Mutating a nanobody against a SnoaL-like protein from Xylariales

The starting design was a 112-residue nanobody modelled against a SnoaL-like domain-containing protein from Xylariales. Nothing was measured experimentally: all structures and binding effects were computed.

Target sequence: MAAPQETSSSLAQKKLKTREFYQSYLDACNDQDWDRMQQFYALPHVLVDGEPRTPSQLIERAKSMVAGFADWRLEIWHFAVDGDLIYVHLKLGGTHTAAFHGVEPTGRRVDTTEFALYRLVDGKFVEIWPMLNMEAVMSQIQ

Starting nanobody: EVQLVESGGGLVQAGGSLRLSCVASGITSNSVQMAWYRQPPGNERDWVATIILGRPFYADSVKGRFTVSRDNAKNTLYLQMNSLEPEDTATYYCWDGLHEIWGQGTLVTVSS

Modelled complex:
Amino acid sequence: MAAPQETSSSLAQKKLKTREFYQSYLDACNDQDWDRMQQFYALPHVLVDGEPRTPSQLIERAKSMVAGFADWRLEIWHFAVDGDLIYVHLKLGGTHTAAFHGVEPTGRRVDTTEFALYRLVDGKFVEIWPMLNMEAVMSQIQ
Amino acid sequence: EVQLVESGGGLVQAGGSLRLSCVASGITSNSVQMAWYRQPPGNERDWVATIILGRPFYADSVKGRFTVSRDNAKNTLYLQMNSLEPEDTATYYCWDGLHEIWGQGTLVTVSS
């Protein structure tokens, strides 16, 4: 005999609340509010692809993107939650307005996608699997 | 109220060993990072070791000599320090990432 299970309404509410939390993280990223963005990361390290990185290192990566694409923006395309894992498919892009990875500004628009997983524990990201395909970005600005 | 109390520091000859303990009093979550930092005399605090999701990670300067471990039932973080060098002389601090608090520190002096 199975134990009582959470209602579909309770699971949908958890997904909505988690999506709202993740959106607030994206809002910090999109506002380029580095201090607010940093508050989402576990201290002293987040595991990124299994390797420890400081929040400052994660933010420097974000700064690198916006240095080439000042309007760099991320949007949720598809979203799922299972336990403490967030599964997200992002739409992202920007306009190439400054030197980026050795390429002088072209004025071209980049539009691409990223799958990413996040482990959320006690209101902090403790582990991240970012999967941005940089070749897709670079091919659009050559 | 959550407090961190380090112990186990002292004077040791180069090549020797010490084991530091950090006991967390109060309620703390097993899922947040606890870490060791050290502050050499006249310098800033440097990260030494942490446990993330049950996996240990180390600063390059201590890899192979130091071992971090955690006993979640006792809310205690340990640092086993072997093959100590004079450059390891520092006050060692425990850090709790959830509450963003420091312990008071325990002094380790390594004599040549």

Residues are numbered sequentially along each chain, not by an antibody scheme. The nanobody sat across two stretches of the target. On the first, binder Gln33 and Ala35 in CDR1 rested on target Pro44, and Gln33 hydrogen-bonded to the backbone of target His45. Binder Trp95 in CDR3 covered target Leu43 and Pro44, while framework Trp47 met target His45. From CDR2, Ile52 touched target His45 and Leu47, Phe57 lay against target Leu47 and Pro52, and Arg55 hydrogen-bonded to the backbone of target Gly50. On the second stretch, binder Leu53 reached target Arg119, Val126 and Glu127, and binder Leu98 met target Asp122. Each round began from the baseline, meaning the best design so far.

Round 1 mutated binder isoleucine 52 to valine, and predicted binding went up. The shorter side chain kept target Leu47 but let go of His45. Elsewhere, binder Val32 met target Val126, binder Thr50 hydrogen-bonded to target His45, and binder Trp95 bonded to the backbone of target Leu43. Losing a methyl group may have let this particular design settle differently. Val52 entered the baseline.

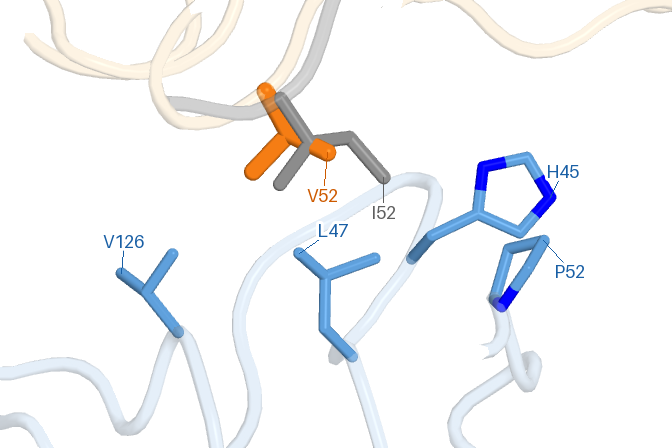
Isoleucine 52 to valine, with the old side chain gray, the new one orange, and target His45, Leu47, Pro52 and Val126 blue. In every panel, a dashed line is a polar contact in that particular model; some don't hold up in repeat predictions, and the text doesn't count them.

In round 2, introducing leucine 98 to threonine into the binder greatly decreased its predicted affinity. Leu98 had leaned on target Asp122, but the variant could not be placed reliably, leaving no new contacts to explain the loss. The baseline kept leucine.

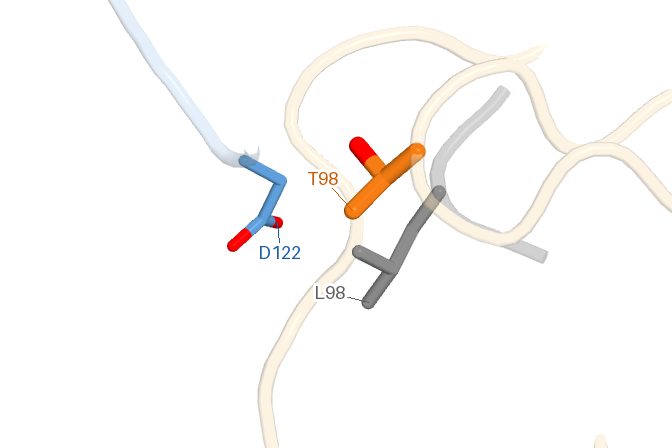
Leucine 98 to threonine beside target Asp122.

Round 3 combined glycine 97 to glutamine, leucine 98 to threonine and histidine 99 to tyrosine in CDR3. Set against the baseline, this variant was a much stronger predicted binder. Gln97 reached target Ala42, where glycine had made no steady contact. Thr98 stayed against target Asp122 and added a hydrogen bond, a natural pairing for a hydroxyl and an acidic residue. Position 99 had no lasting contact before or after. Since threonine alone had done badly, its effect evidently depended on one or both neighbouring mutations. All three were carried forward.

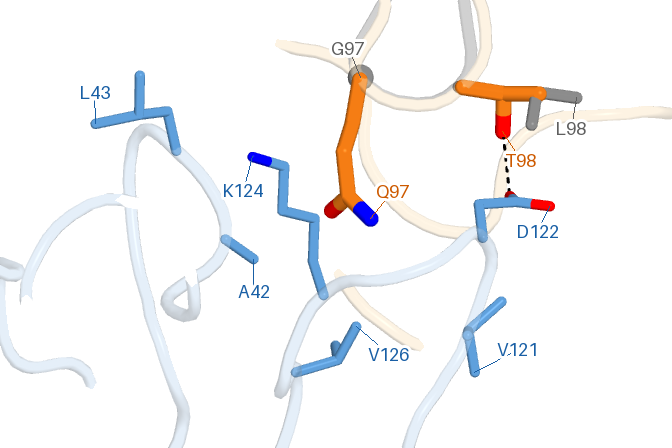
Glycine 97 to glutamine and leucine 98 to threonine, near target Ala42, Asp122 and Lys124.

Round 4 changed binder glutamine 33 to tyrosine, phenylalanine 57 to tyrosine and glutamine 97 to leucine, and modelled binding fell sharply. No dependable pose emerged. In the baseline, Gln33 hydrogen-bonded to the backbone of target Leu43 and His45, which a bulky ring might struggle to reproduce. However, Phe57 on target Leu47 and Pro52 and Gln97 on target Ala42 were replaced too, so no single mutation could be blamed. None was kept.

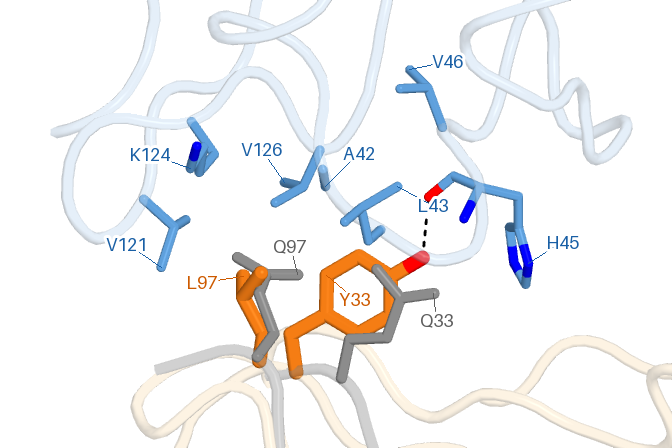
Glutamine 33 to tyrosine and glutamine 97 to leucine, near target Ala42, Leu43 and His45.

In round 5, mutating binder threonine 98 to valine greatly lowered the computed affinity. Valine has nearly the shape of threonine but lacks the hydroxyl suited to bonding with target Asp122. This suggested that the remodelled CDR3 preferred a polar group there, although the variant's placement was too uncertain to confirm it. Threonine stayed.

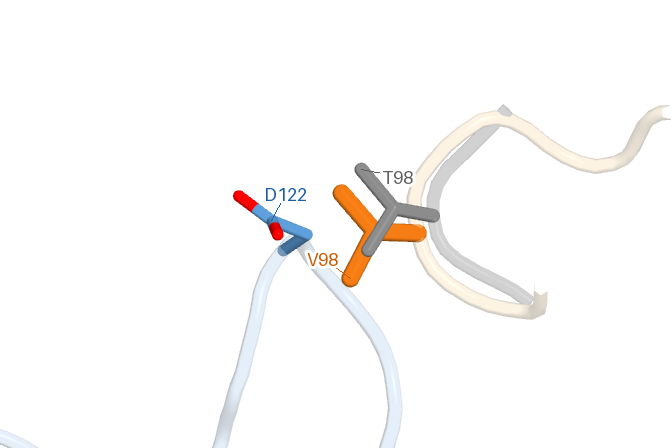
Threonine 98 to valine beside target Asp122.

The round 6 variant carried valine 52 to leucine, leucine 53 to alanine and tryptophan 95 to leucine, and was predicted to be a far weaker binder than the baseline. It had no trustworthy pose. Previously, Val52 had touched target Leu47, Leu53 had spanned target Arg119, Val126 and Glu127, and Trp95 had bonded to the backbone of target Leu43. Lost bulk at 53 and the missing indole at 95 were plausible causes, but were not separated. The set was dropped.

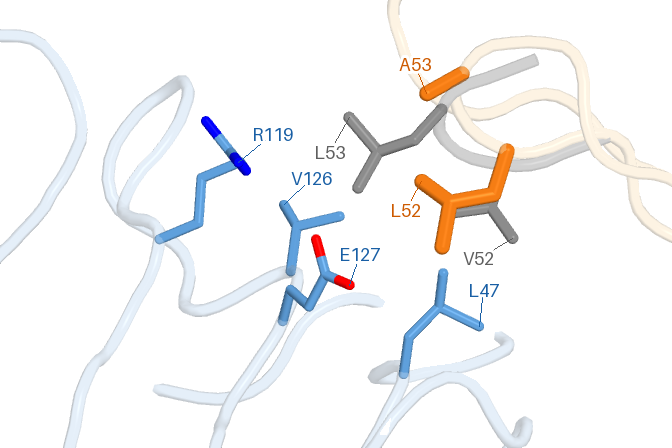
Valine 52 to leucine and leucine 53 to alanine, overlaid on the earlier pose with target Leu47, Arg119, Val126 and Glu127.

With binder phenylalanine 57 to leucine in round 7, predicted binding went down. Leucine kept target Pro52 but exchanged Leu47 for His45. The broad aromatic ring probably bridged the target's nonpolar Leu47 and Pro52 better than a smaller, branched side chain could. Phe57 remained.

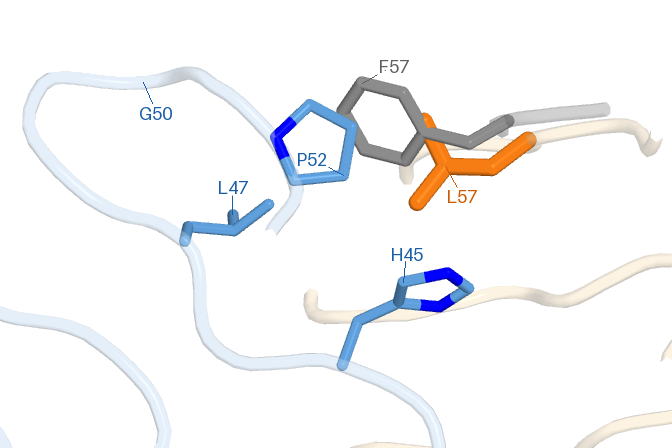
Phenylalanine 57 to leucine among target His45, Leu47, Gly50 and Pro52.

In round 8, introducing leucine 53 to lysine into the binder steeply reduced its expected affinity. Leucine had rested against target Arg119, Val126 and Glu127, whereas the variant found no convincing placement. Although lysine could in principle pair with the glutamate, it would also bring positive charge near the arginine and give up compact nonpolar packing, which may have mattered more. The baseline was unchanged.

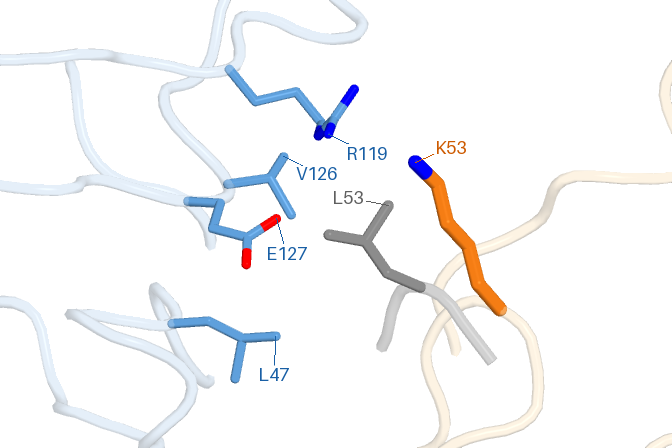
Leucine 53 to lysine, overlaid on the earlier pose with target Leu47, Arg119, Val126 and Glu127.

Round 9 returned binder valine 52 to isoleucine, giving a stronger predicted binder than the baseline. Both side chains touched target Leu47, so the contacts did not explain the gain. The preference was the reverse of round 1, and only CDR3 had been mutated in between, suggesting that the better size at 52 depended on that loop. Ile52 was carried forward.

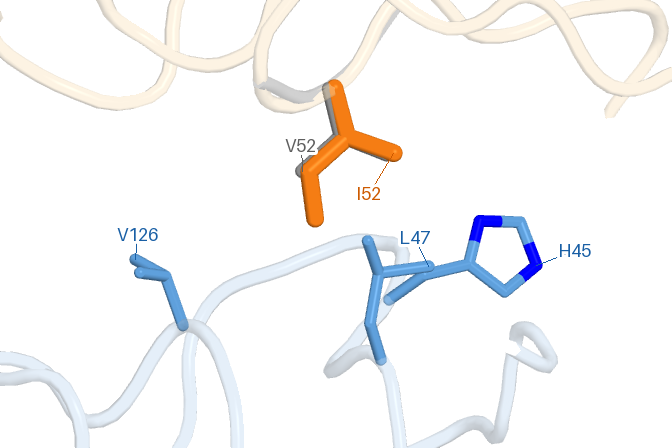
Valine 52 to isoleucine near target His45, Leu47 and Val126.

Round 10 mutated binder threonine 98 to lysine, and computed binding stayed about level. Lysine still lay against target Asp122, but without the hydrogen bond. Its positive charge near the aspartate may have compensated, something valine could not have offered, though no salt bridge was seen. The baseline retained threonine.

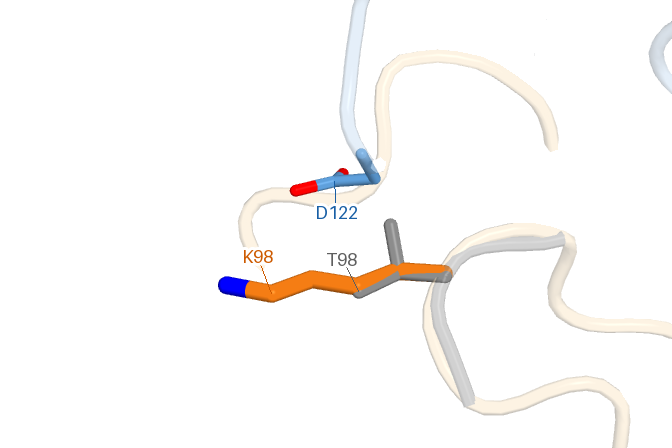
Threonine 98 to lysine beside target Asp122.

In round 11, changing binder glutamine 97 to histidine greatly decreased the modelled affinity. Histidine kept the contact with target Ala42 and also pressed on target Lys124, while the salt bridge between that lysine and binder Glu100 disappeared. The ring seemed to have gained its contact at the expense of a more valuable charge pair. It was not adopted.

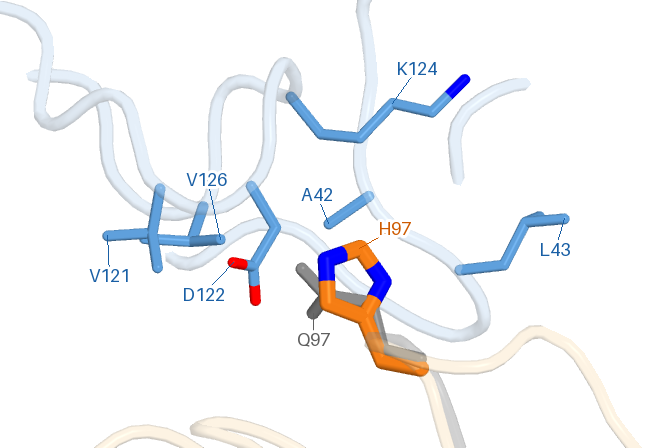
Glutamine 97 to histidine near target Ala42, Asp122 and Lys124.

Round 12 brought together isoleucine 52 to leucine, leucine 53 to isoleucine and phenylalanine 57 to tyrosine in CDR2. Against the baseline, this was a much weaker predicted binder. Leu52 touched target His45 as well as Leu47, Ile53 kept target Glu127 but lost Arg119, and Tyr57 held the same partners as phenylalanine. The hydrogen bonds from binder Thr50 to target His45 and from binder Arg55 to the backbone of target Gly50 vanished. These conservative changes may together have shifted the loop, and all were discarded.

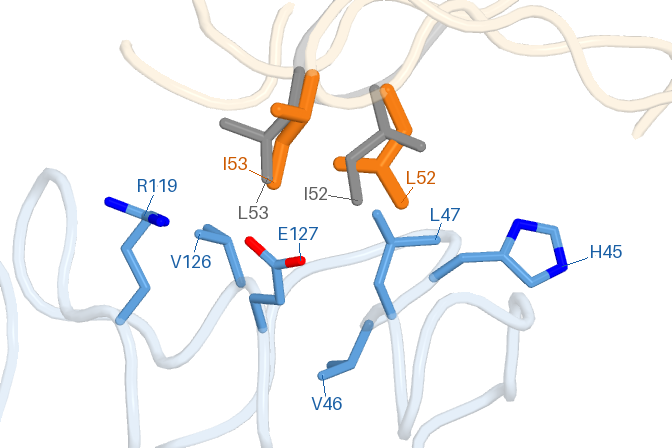
Leucine 53 to isoleucine and isoleucine 52 to leucine, near target His45, Leu47, Arg119 and Glu127.

Round 13 changed binder glutamine 33 to isoleucine, proline 56 to serine and glutamate 100 to glutamine, and predicted binding dropped steeply. Ile33, whose side chain cannot hydrogen-bond, gave up the target's Leu43 to His45 loop and touched Val126 instead. Neutral Gln100 only grazed target Lys124, where glutamate had formed a salt bridge. Position 56 made no steady contact in either form. A new bond from binder Gln97 to the backbone of target Leu43 apparently could not offset these losses, whose separate costs were unknown. The baseline stood.

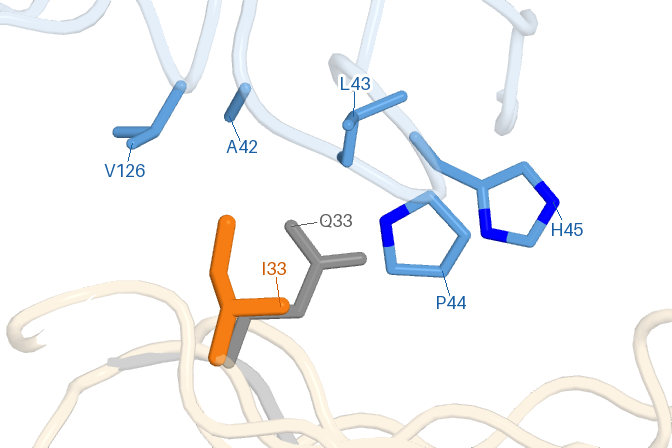
Glutamine 33 to isoleucine near target Leu43, Pro44, His45 and Val126.

In round 14, introducing leucine 53 to alanine alone greatly reduced the binder's computed affinity. Leucine had lain against target Arg119 and Glu127, while alanine scarcely reached the glutamate. The carbon stems of these charged residues offer packing surface, and a methyl group was probably too short to use it. Leu53 was retained.

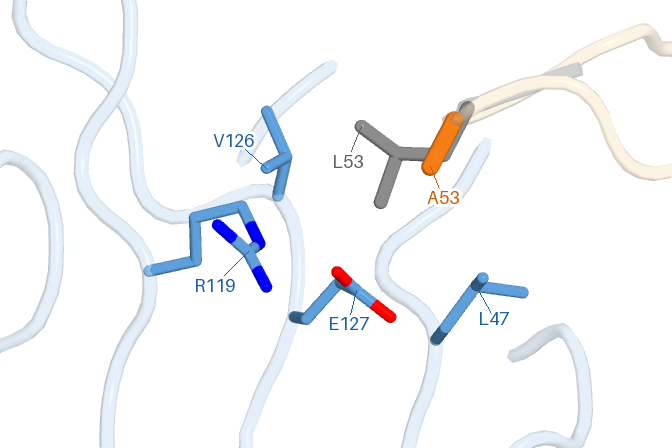
Leucine 53 to alanine near target Leu47, Arg119, Val126 and Glu127.

The round 15 variant, glutamine 97 to tyrosine, was a far weaker predicted binder than the baseline. Gln97 had fitted against target Ala42, but with tyrosine no reliable arrangement was found. Taken with the histidine result, this suggested that rigid rings fitted poorly here. Glutamine stayed.

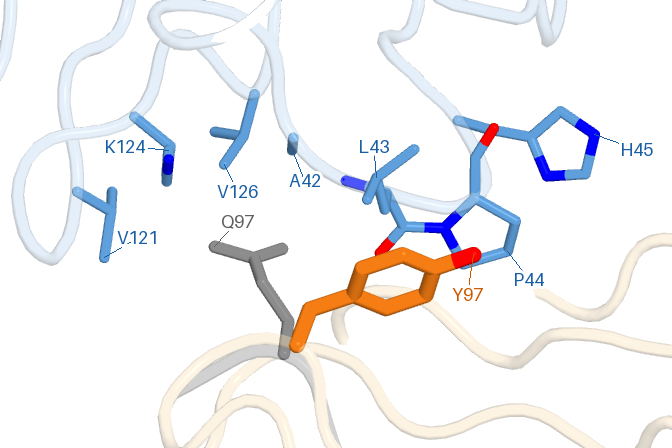
Glutamine 97 to tyrosine, overlaid on the earlier pose with target Ala42, Leu43 and Lys124.

The best design overall came from round 9. It differed from the start by glycine 97 to glutamine, leucine 98 to threonine and histidine 99 to tyrosine. Its interface was modelled with confidence, and its predicted binding was far better than the starting design's.

Final nanobody: EVQLVESGGGLVQAGGSLRLSCVASGITSNSVQMAWYRQPPGNERDWVATIILGRPFYADSVKGRFTVSRDNAKNTLYLQMNSLEPEDTATYYCWDQTYEIWGQGTLVTVSS

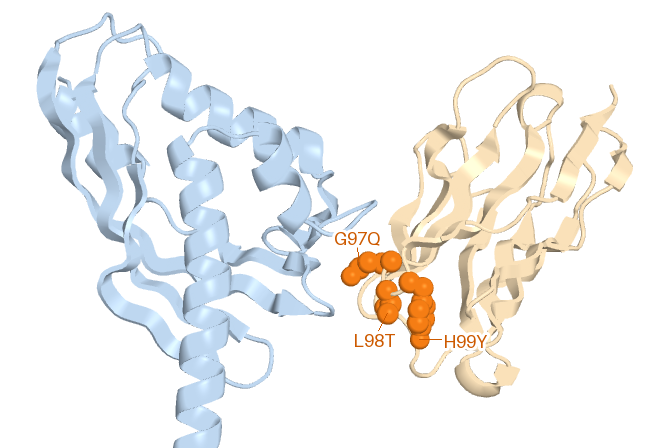
The whole final complex, with the target pale blue, the binder pale orange and the side chains that differ from the start as orange spheres.

The predictions favored a binder that held the target's Leu43 to His45 loop through both hydrogen bonds and packing. Binder Gln33 and Trp95 bonded to its backbone and Thr50 to its histidine, while Ala35, Tyr37 and Trp47 surrounded its proline. In CDR2, they favored a beta-branched nonpolar residue at 52 against target Leu47, with isoleucine ahead once CDR3 had changed. They also favored leucine at 53 against target Arg119 and Glu127, and phenylalanine at 57 across target Leu47 and Pro52, with binder Arg55 bonding to the backbone of target Gly50.

In CDR3, the favored arrangement was glutamine at 97 beside target Ala42, threonine or lysine at 98 beside target Asp122, and glutamate at 100 paired with target Lys124. Binder Tyr99 belonged to that set, but its own contribution was never isolated. The predictions argued against rings at 97, valine at 98, alanine or lysine at 53, leucine at 57, and combinations that replaced Gln33, Trp95 or Glu100. They supported threonine at 98 only in the company of its mutated neighbours.